Student: The target is the nicotinamide-nucleotide amidohydrolase PncC from Eubacteriales: MITLTDIDVIKLLRKNNLNADTLQENVVAKLREKGVRLATAESCTGGLLSERITAVSGASDVFDFGVCTYANEMKHKVLGVSNETLSVLGAVSAETAMQMAEGARKISGADLAVSTTGIAGPTGGTPEKPIGLVFCGISTKDKSYAVKLMLGGSINKTNSRSYIRKLTSDAVFLTILSILQ

The starting minibinder is: SLFDRFSKLFNEVREKYGEENEEVSDLLVDWFWEFIGLYGEKEISDSEFKSQAREVVEKVAELREKARQ

A model of the two together, with the target as the first chain:
Amino acid sequence: MITLTDIDVIKLLRKNNLNADTLQENVVAKLREKGVRLATAESCTGGLLSERITAVSGASDVFDFGVCTYANEMKHKVLGVSNETLSVLGAVSAETAMQMAEGARKISGADLAVSTTGIAGPTGGTPEKPIGLVFCGISTKDKSYAVKLMLGGSINKTNSRSYIRKLTSDAVFLTILSILQ
Amino acid sequence: SLFDRFSKLFNEVREKYGEENEEVSDLLVDWFWEFIGLYGEKEISDSEFKSQAREVVEKVAELREKARQ
């Protein structure tokens, strides 16, 4: 599984001359330029992807739908994530992330859907699924895949939850920009 | 799949060389950006992937030799 770290996110921003605080402006501009409609399916980010997108004037040209399916039952009921995937692999898995994105794309009719499911902390981590583990699901008409994020490397333990959520949104937006470049 | 092949090689290069060589780490993020763009917008052929992978491996070898200086 391809893995991006917090260091990779910082490098991608620098190398592409992008500002983390205004990154959503670049995403909306690129979506508009390419004629691509985006949908979001969020868990650990809690609506932060859709908040950042809709903060950009003109976002309605490219963004019709975002959902926060925070509970597993809502991932199943709203997005069609299989109960088998949730029980066998868990909510924090590449397969759950892909099915969340597929569900959002199918509901909305978007060209591209992205999802987030992961462990923002400060609790909920295990050795196998540590704090800062997030899966970003990606769905288009022709492809479904996931990017694994390992974002806990440089976190301040006191503020780790907000940092991981924000850095997740930066990583997802950079991934969208790389898809659309 | 081609995505799985990319992911495997990317992770192998990172594990072997990327944590101790900043220029290899930089190369890997450039490769992520390029590969995802090609994979997301259009199909890349097996030969295009092999050409990219060979270029990355060759550049890693160059960067490792430079680091021994």

Where do they meet?

Tutor: The binder's first helix lies along the target's N-terminus, M1 to D8. Its second crosses the target's helical K11, L12 and K15, reaching S178, I179 and the strand residue Y145. These structures and all the binding outcomes are computed, not measured, however plausible they look.

Student: The first round changes the binder with N11L and R14Y. These residues hydrogen-bond to the target's M1 and T3 backbone respectively, and R14 pairs with D8.

Tutor: Computed binding goes down sharply, and no reliable bound arrangement emerges. Losing both polar links probably loosens the first helix.

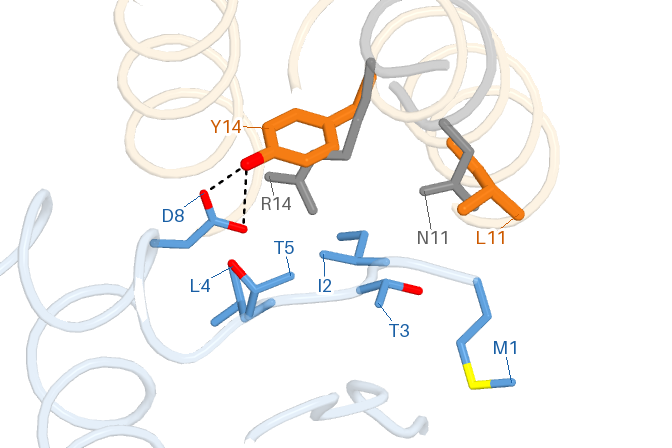
R14Y and N11L near target M1, T3 and D8, with old side chains gray, new ones orange and target residues blue. These views use one predicted model apiece and draw its polar contacts as dashes; the description keeps to bonds found in a majority of the models.

Student: What about S7A with E34N? S7 touches target M1 and I2, bonding to I2's backbone; E34 grazes Q181.

Tutor: Predicted affinity holds steady. Alanine keeps both contacts without the hydrogen bond, which seems dispensable, and N34 stays peripheral.

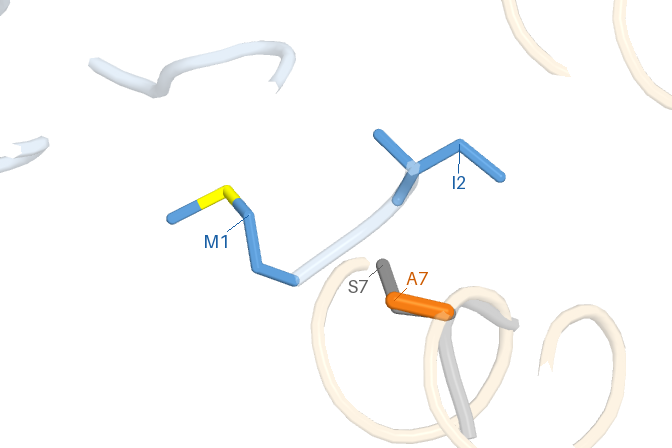
S7A beside target M1 and I2.

Student: And F3L with R14K? F3 rests on target I2 and Y145, while R14 links T3 and D8.

Tutor: This is expected to enhance affinity, and becomes the parent sequence. Both replacements keep those contacts, while binder F10 gains target L4 and N11 gains T3's backbone. The helix may sit more snugly, through either change.

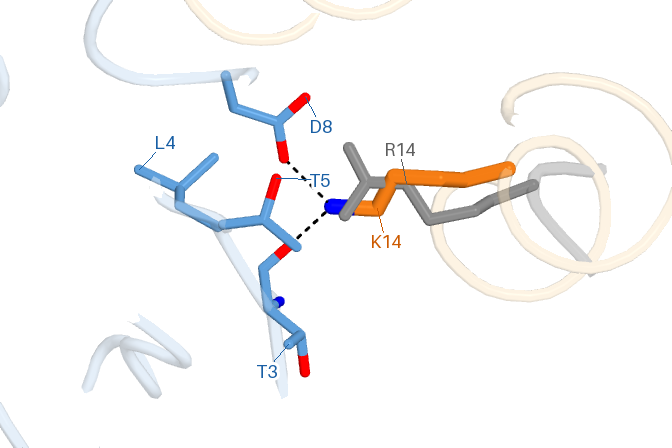
R14K near target T3 and D8.

Student: Next, S7A with W33F. S7 meets target M1 and I2; W33, on the second helix, spans L12, N16, L174, L177, S178 and Q181.

Tutor: Computed binding is essentially unchanged. F33 loses L174 and a hydrogen bond to Q181, but the smaller ring apparently covers enough of the patch.

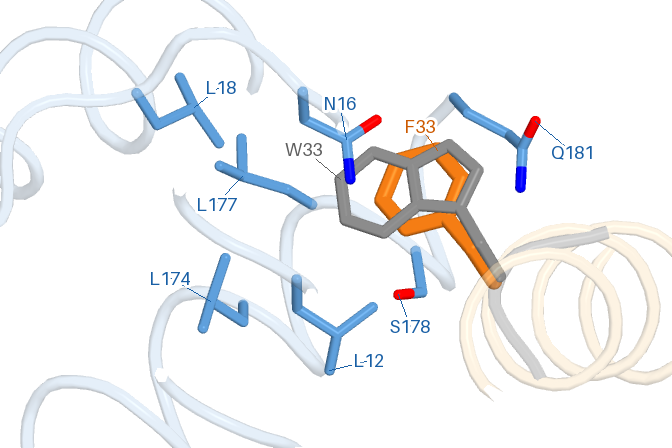
W33F among target L12, L174, L177 and Q181.

Student: Suppose W33F, on that same patch, comes with Y39F? Y39 lies against target K143 and Y145.

Tutor: That is expected to reduce affinity. F33 again loses L174, while F39 keeps tyrosine's contacts. The previous round casts suspicion on the missing hydroxyl, but the contacts offer no explanation.

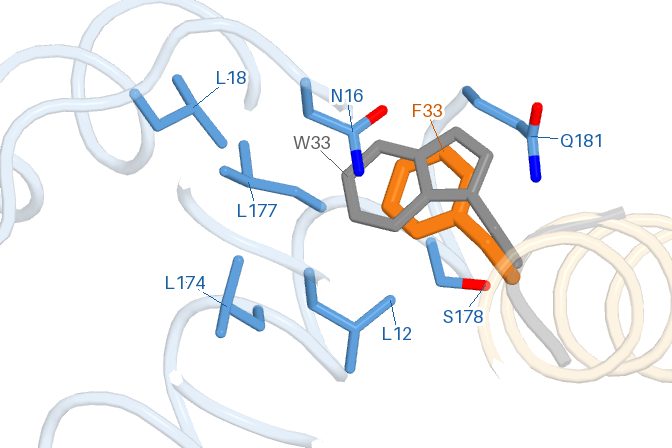
W33F near target L12, N16 and S178.

Student: How about N11F and W33T? N11 bonds to the target's M1 and T3 backbone, and W33 covers the L12 patch.

Tutor: Computed binding goes down steeply. F11 finds no lasting partner, and T33 keeps only a backbone bond to Q181. Both helices probably lose an anchor.

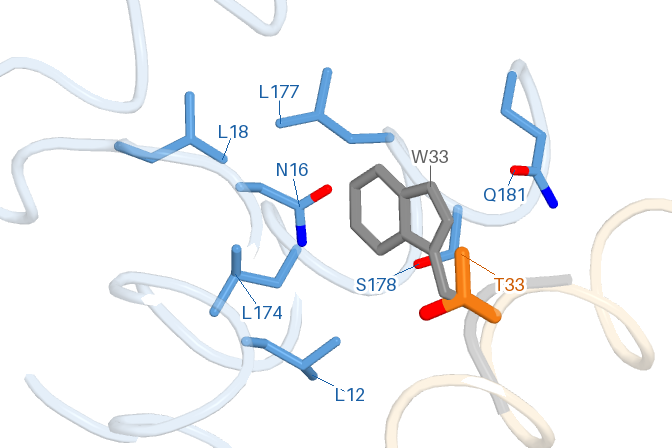
W33T facing target L12, L174 and Q181.

Student: E22Q and K42R? E22 forms a salt bridge with target K11, and K42, in a loop, forms one with D142.

Tutor: Predicted affinity stays level. Q22 hydrogen-bonds to K11 and R42 merely brushes K143, so neither bridge looks essential.

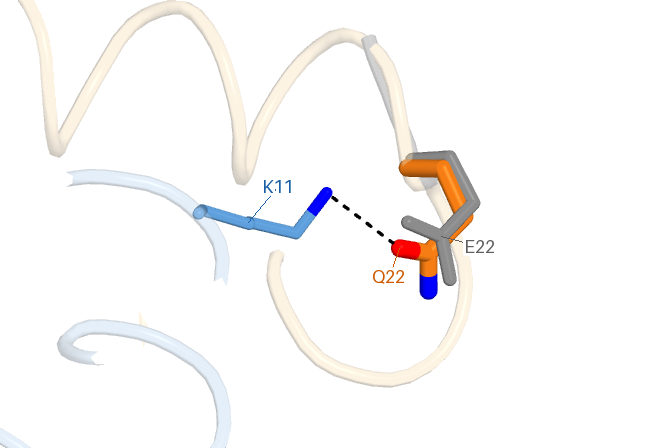
E22Q beside target K11.

Student: Then F32Y with I36R. F32 nestles against target I2, L4 and L12; I36 against I2, S178 and I179.

Tutor: The pair is expected to reduce affinity greatly. Y32 adds a hydrogen bond to T175, but R36 abandons isoleucine's partners for Q181, and binder G37 loses its backbone bond to S178. Polar groups likely suit this greasy surface poorly.

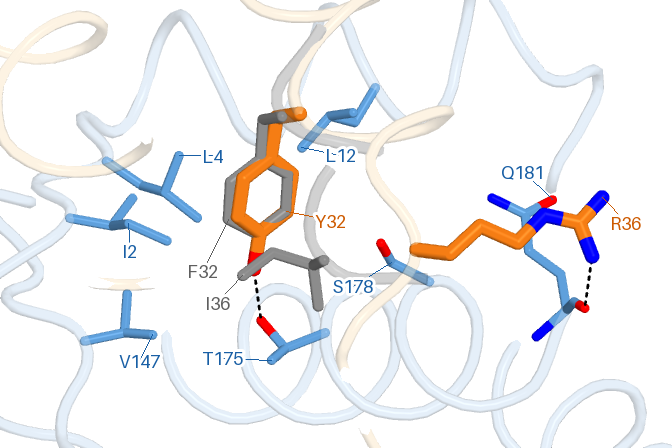
F32Y and I36R near target I2, L12, T175 and Q181.

Student: What of W33F with G37Q? W33 covers the target's L12 patch, and G37 bonds backbone to backbone with S178.

Tutor: Computed binding goes down. Q37 contacts Q181 instead of S178, and F33 lacks L174. Glycine may permit a closer approach, though its effect isn't isolated.

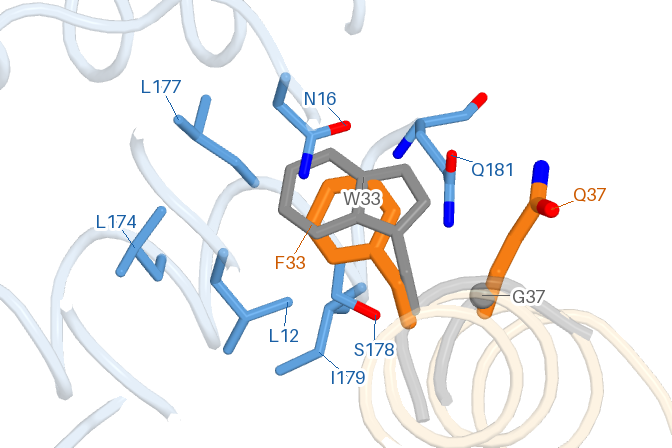
W33F and G37Q near target S178 and Q181.

Student: L3V and K14E? L3 touches target I2 and Y145; K14 links T3 and D8.

Tutor: Computed binding goes down drastically, leaving the binder's placement uncertain. Glutamate would plausibly repel D8, and the shorter valine may fall short of its partners.

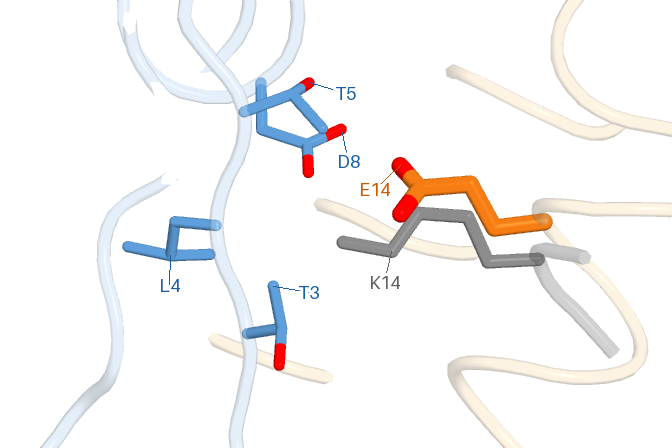
K14E near target T3 and D8.

Student: Now F10L with E22Q. F10 leans on target I2 and L4, and E22 pairs with K11.

Tutor: These are expected to reduce affinity substantially. L10 makes no stable contact, binder F6 loses I2, and Q22 only skims K11. E22Q was tolerated earlier, so the lost ring is the likelier cause.

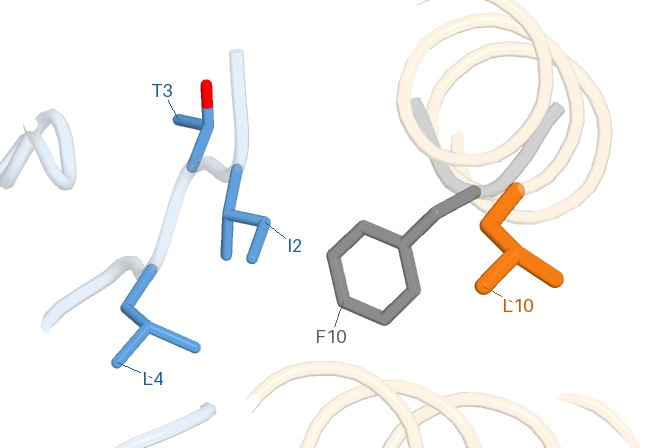
F10L beside target I2 and L4.

Student: And F10R with G40W? F10 covers target I2 and L4, while G40, late in the second helix, hardly reaches K143.

Tutor: Computed binding goes down a long way. The binder shifts, with R10 pairing with target D8 and W40 meeting I138, Y145, T175 and I179. These contacts apparently cannot replace the original fit, and either change could be responsible.

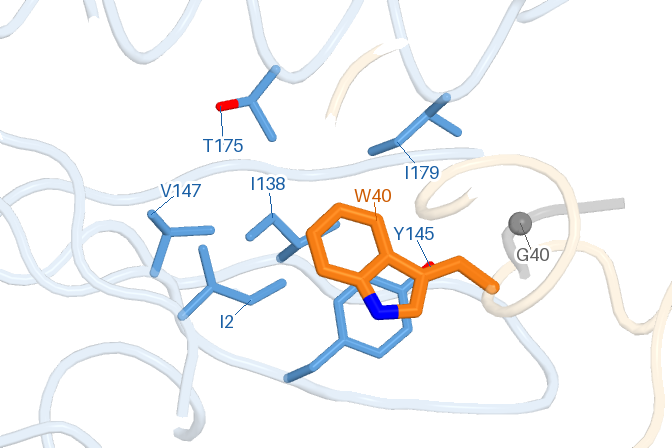
G40W among target I138, Y145, T175 and I179.

Student: S7A with K14Q? S7 contacts target M1 and I2, and K14 holds T3 and D8.

Tutor: Predicted affinity is much the same. A7 stays in contact, and Q14 hydrogen-bonds to D8 while releasing T3. A neutral donor seems sufficient there.

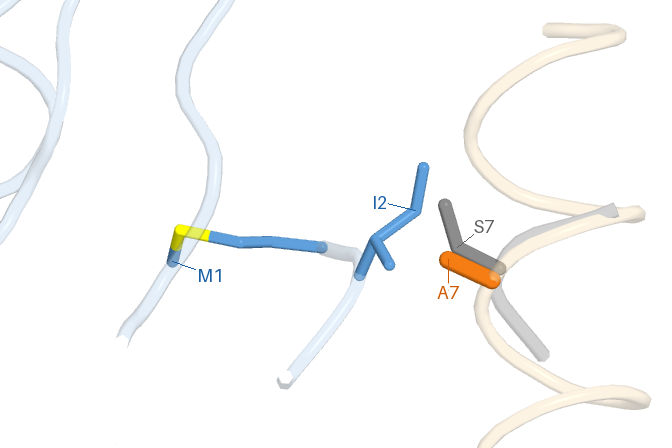
S7A against target M1 and I2.

Student: V13I and K42Y? V13 has no regular target partner, and K42 pairs with D142.

Tutor: Computed binding shows no real change. Neither new residue engages the target consistently, suggesting both positions are marginal.

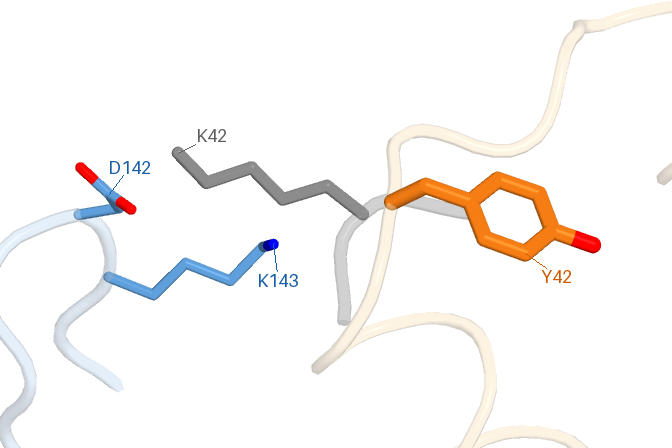
K42Y near target D142 and K143.

Student: What about F32L with I36V? F32 meets target I2, L4 and L12; I36 meets I2, S178 and I179.

Tutor: They are expected to reduce affinity markedly. L32 loses L12, V36 loses I2, and binder F10 slips off I2 and L4. Smaller side chains probably leave the shared hydrophobic core underfilled.

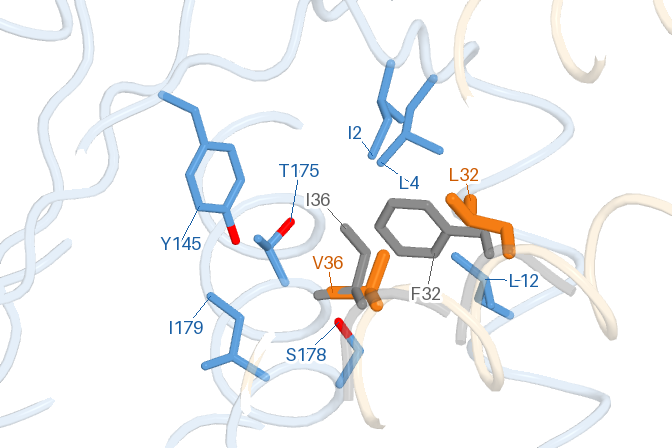
F32L and I36V near target I2, L4, L12 and I179.

Student: And E19Y with G40T? E19, on the first helix, has no lasting target contact; G40 grazes K143.

Tutor: Computed binding goes up, making this the parent sequence. T40 hydrogen-bonds to target Y145 and nestles against it and I179, while binder I36 gains Y145 and E41 gains I179. Y19 only brushes T5, so threonine filling a gap is the likelier explanation, though it is never tested alone.

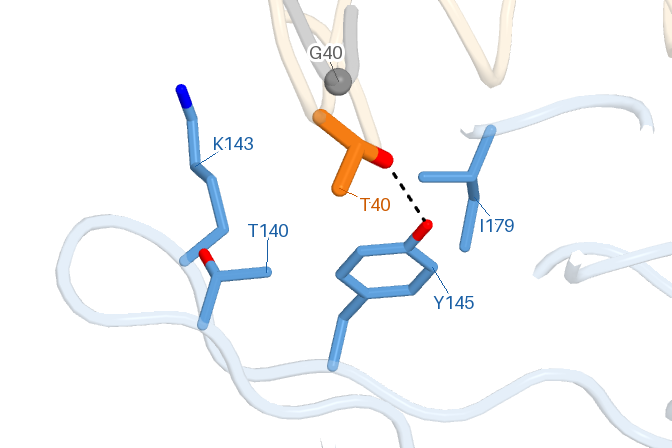
G40T beside target Y145 and I179.

Student: N11A with E22Q? N11 bonds to the target's M1 and T3 backbone, and E22 pairs with K11.

Tutor: This is expected to reduce affinity. Q22 still bonds to K11, but A11 loses contact and binder F10 leaves I2 and L4. Like leucine and phenylalanine, alanine lacks the amide that probably holds this target segment in place.

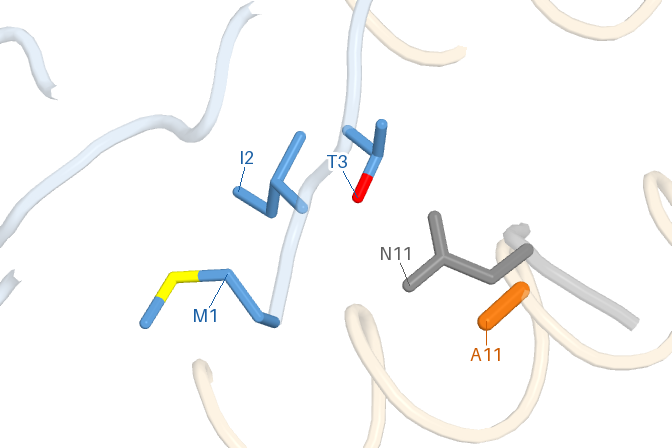
N11A near target M1, I2 and T3.

Student: V29Y and E41N? V29 sits among target D8, K11, L12 and K15; E41 touches I179.

Tutor: Computed binding stays about where it was. Y29 hydrogen-bonds to D8 and N41 to I179's backbone, but binder E22 and D26 lose their bridges to K11. Gains and losses may cancel.

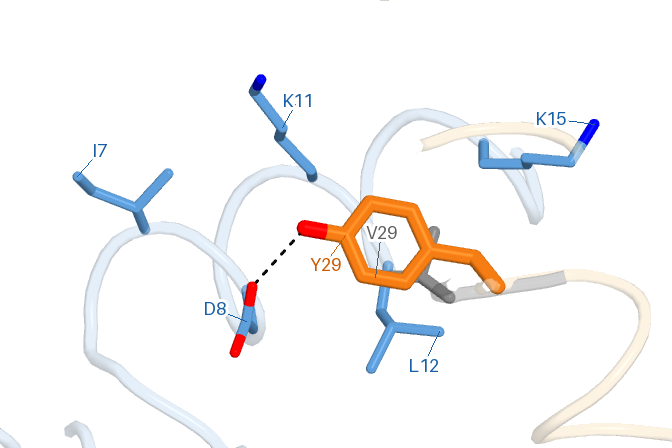
V29Y among target D8, K11, L12 and K15.

Student: Which design comes out best overall?

Tutor: The one carrying F3L, R14K, E19Y and G40T, with a confidently modelled interface and far better predicted binding than the start: SLLDRFSKLFNEVKEKYGYENEEVSDLLVDWFWEFIGLYTEKEISDSEFKSQAREVVEKVAELREKARQ

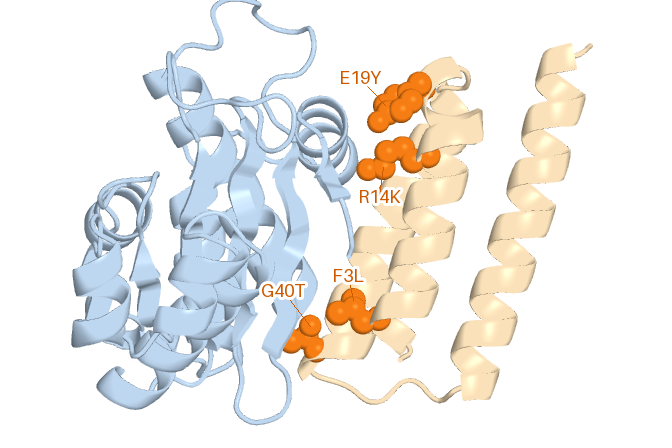
The final complex, with the target pale blue, the binder pale orange and side chains differing from the start as orange spheres.

Student: So what does this target want from a binder?

Tutor: The predictions favor a well-filled hydrophobic core around target I2, L4 and L12, supplied by binder F10, F32 and I36, with L3 alongside and an aromatic ring at 33, most safely tryptophan. They favor asparagine at 11 for the target's N-terminal backbone, and a hydrogen-bond donor such as lysine at 14, facing D8. Further along, they favor G37 against target S178, and Y39 and T40 against Y145. Binder positions 7, 13, 22, 34 and 42 appear forgiving.

Since the changes come in pairs, individual blame is an inference. Still, the predictions argue against shrinking the core or adding polar groups to it, against nonpolar residues at 11, glutamate or tyrosine at 14, and bulk at 37 or 40.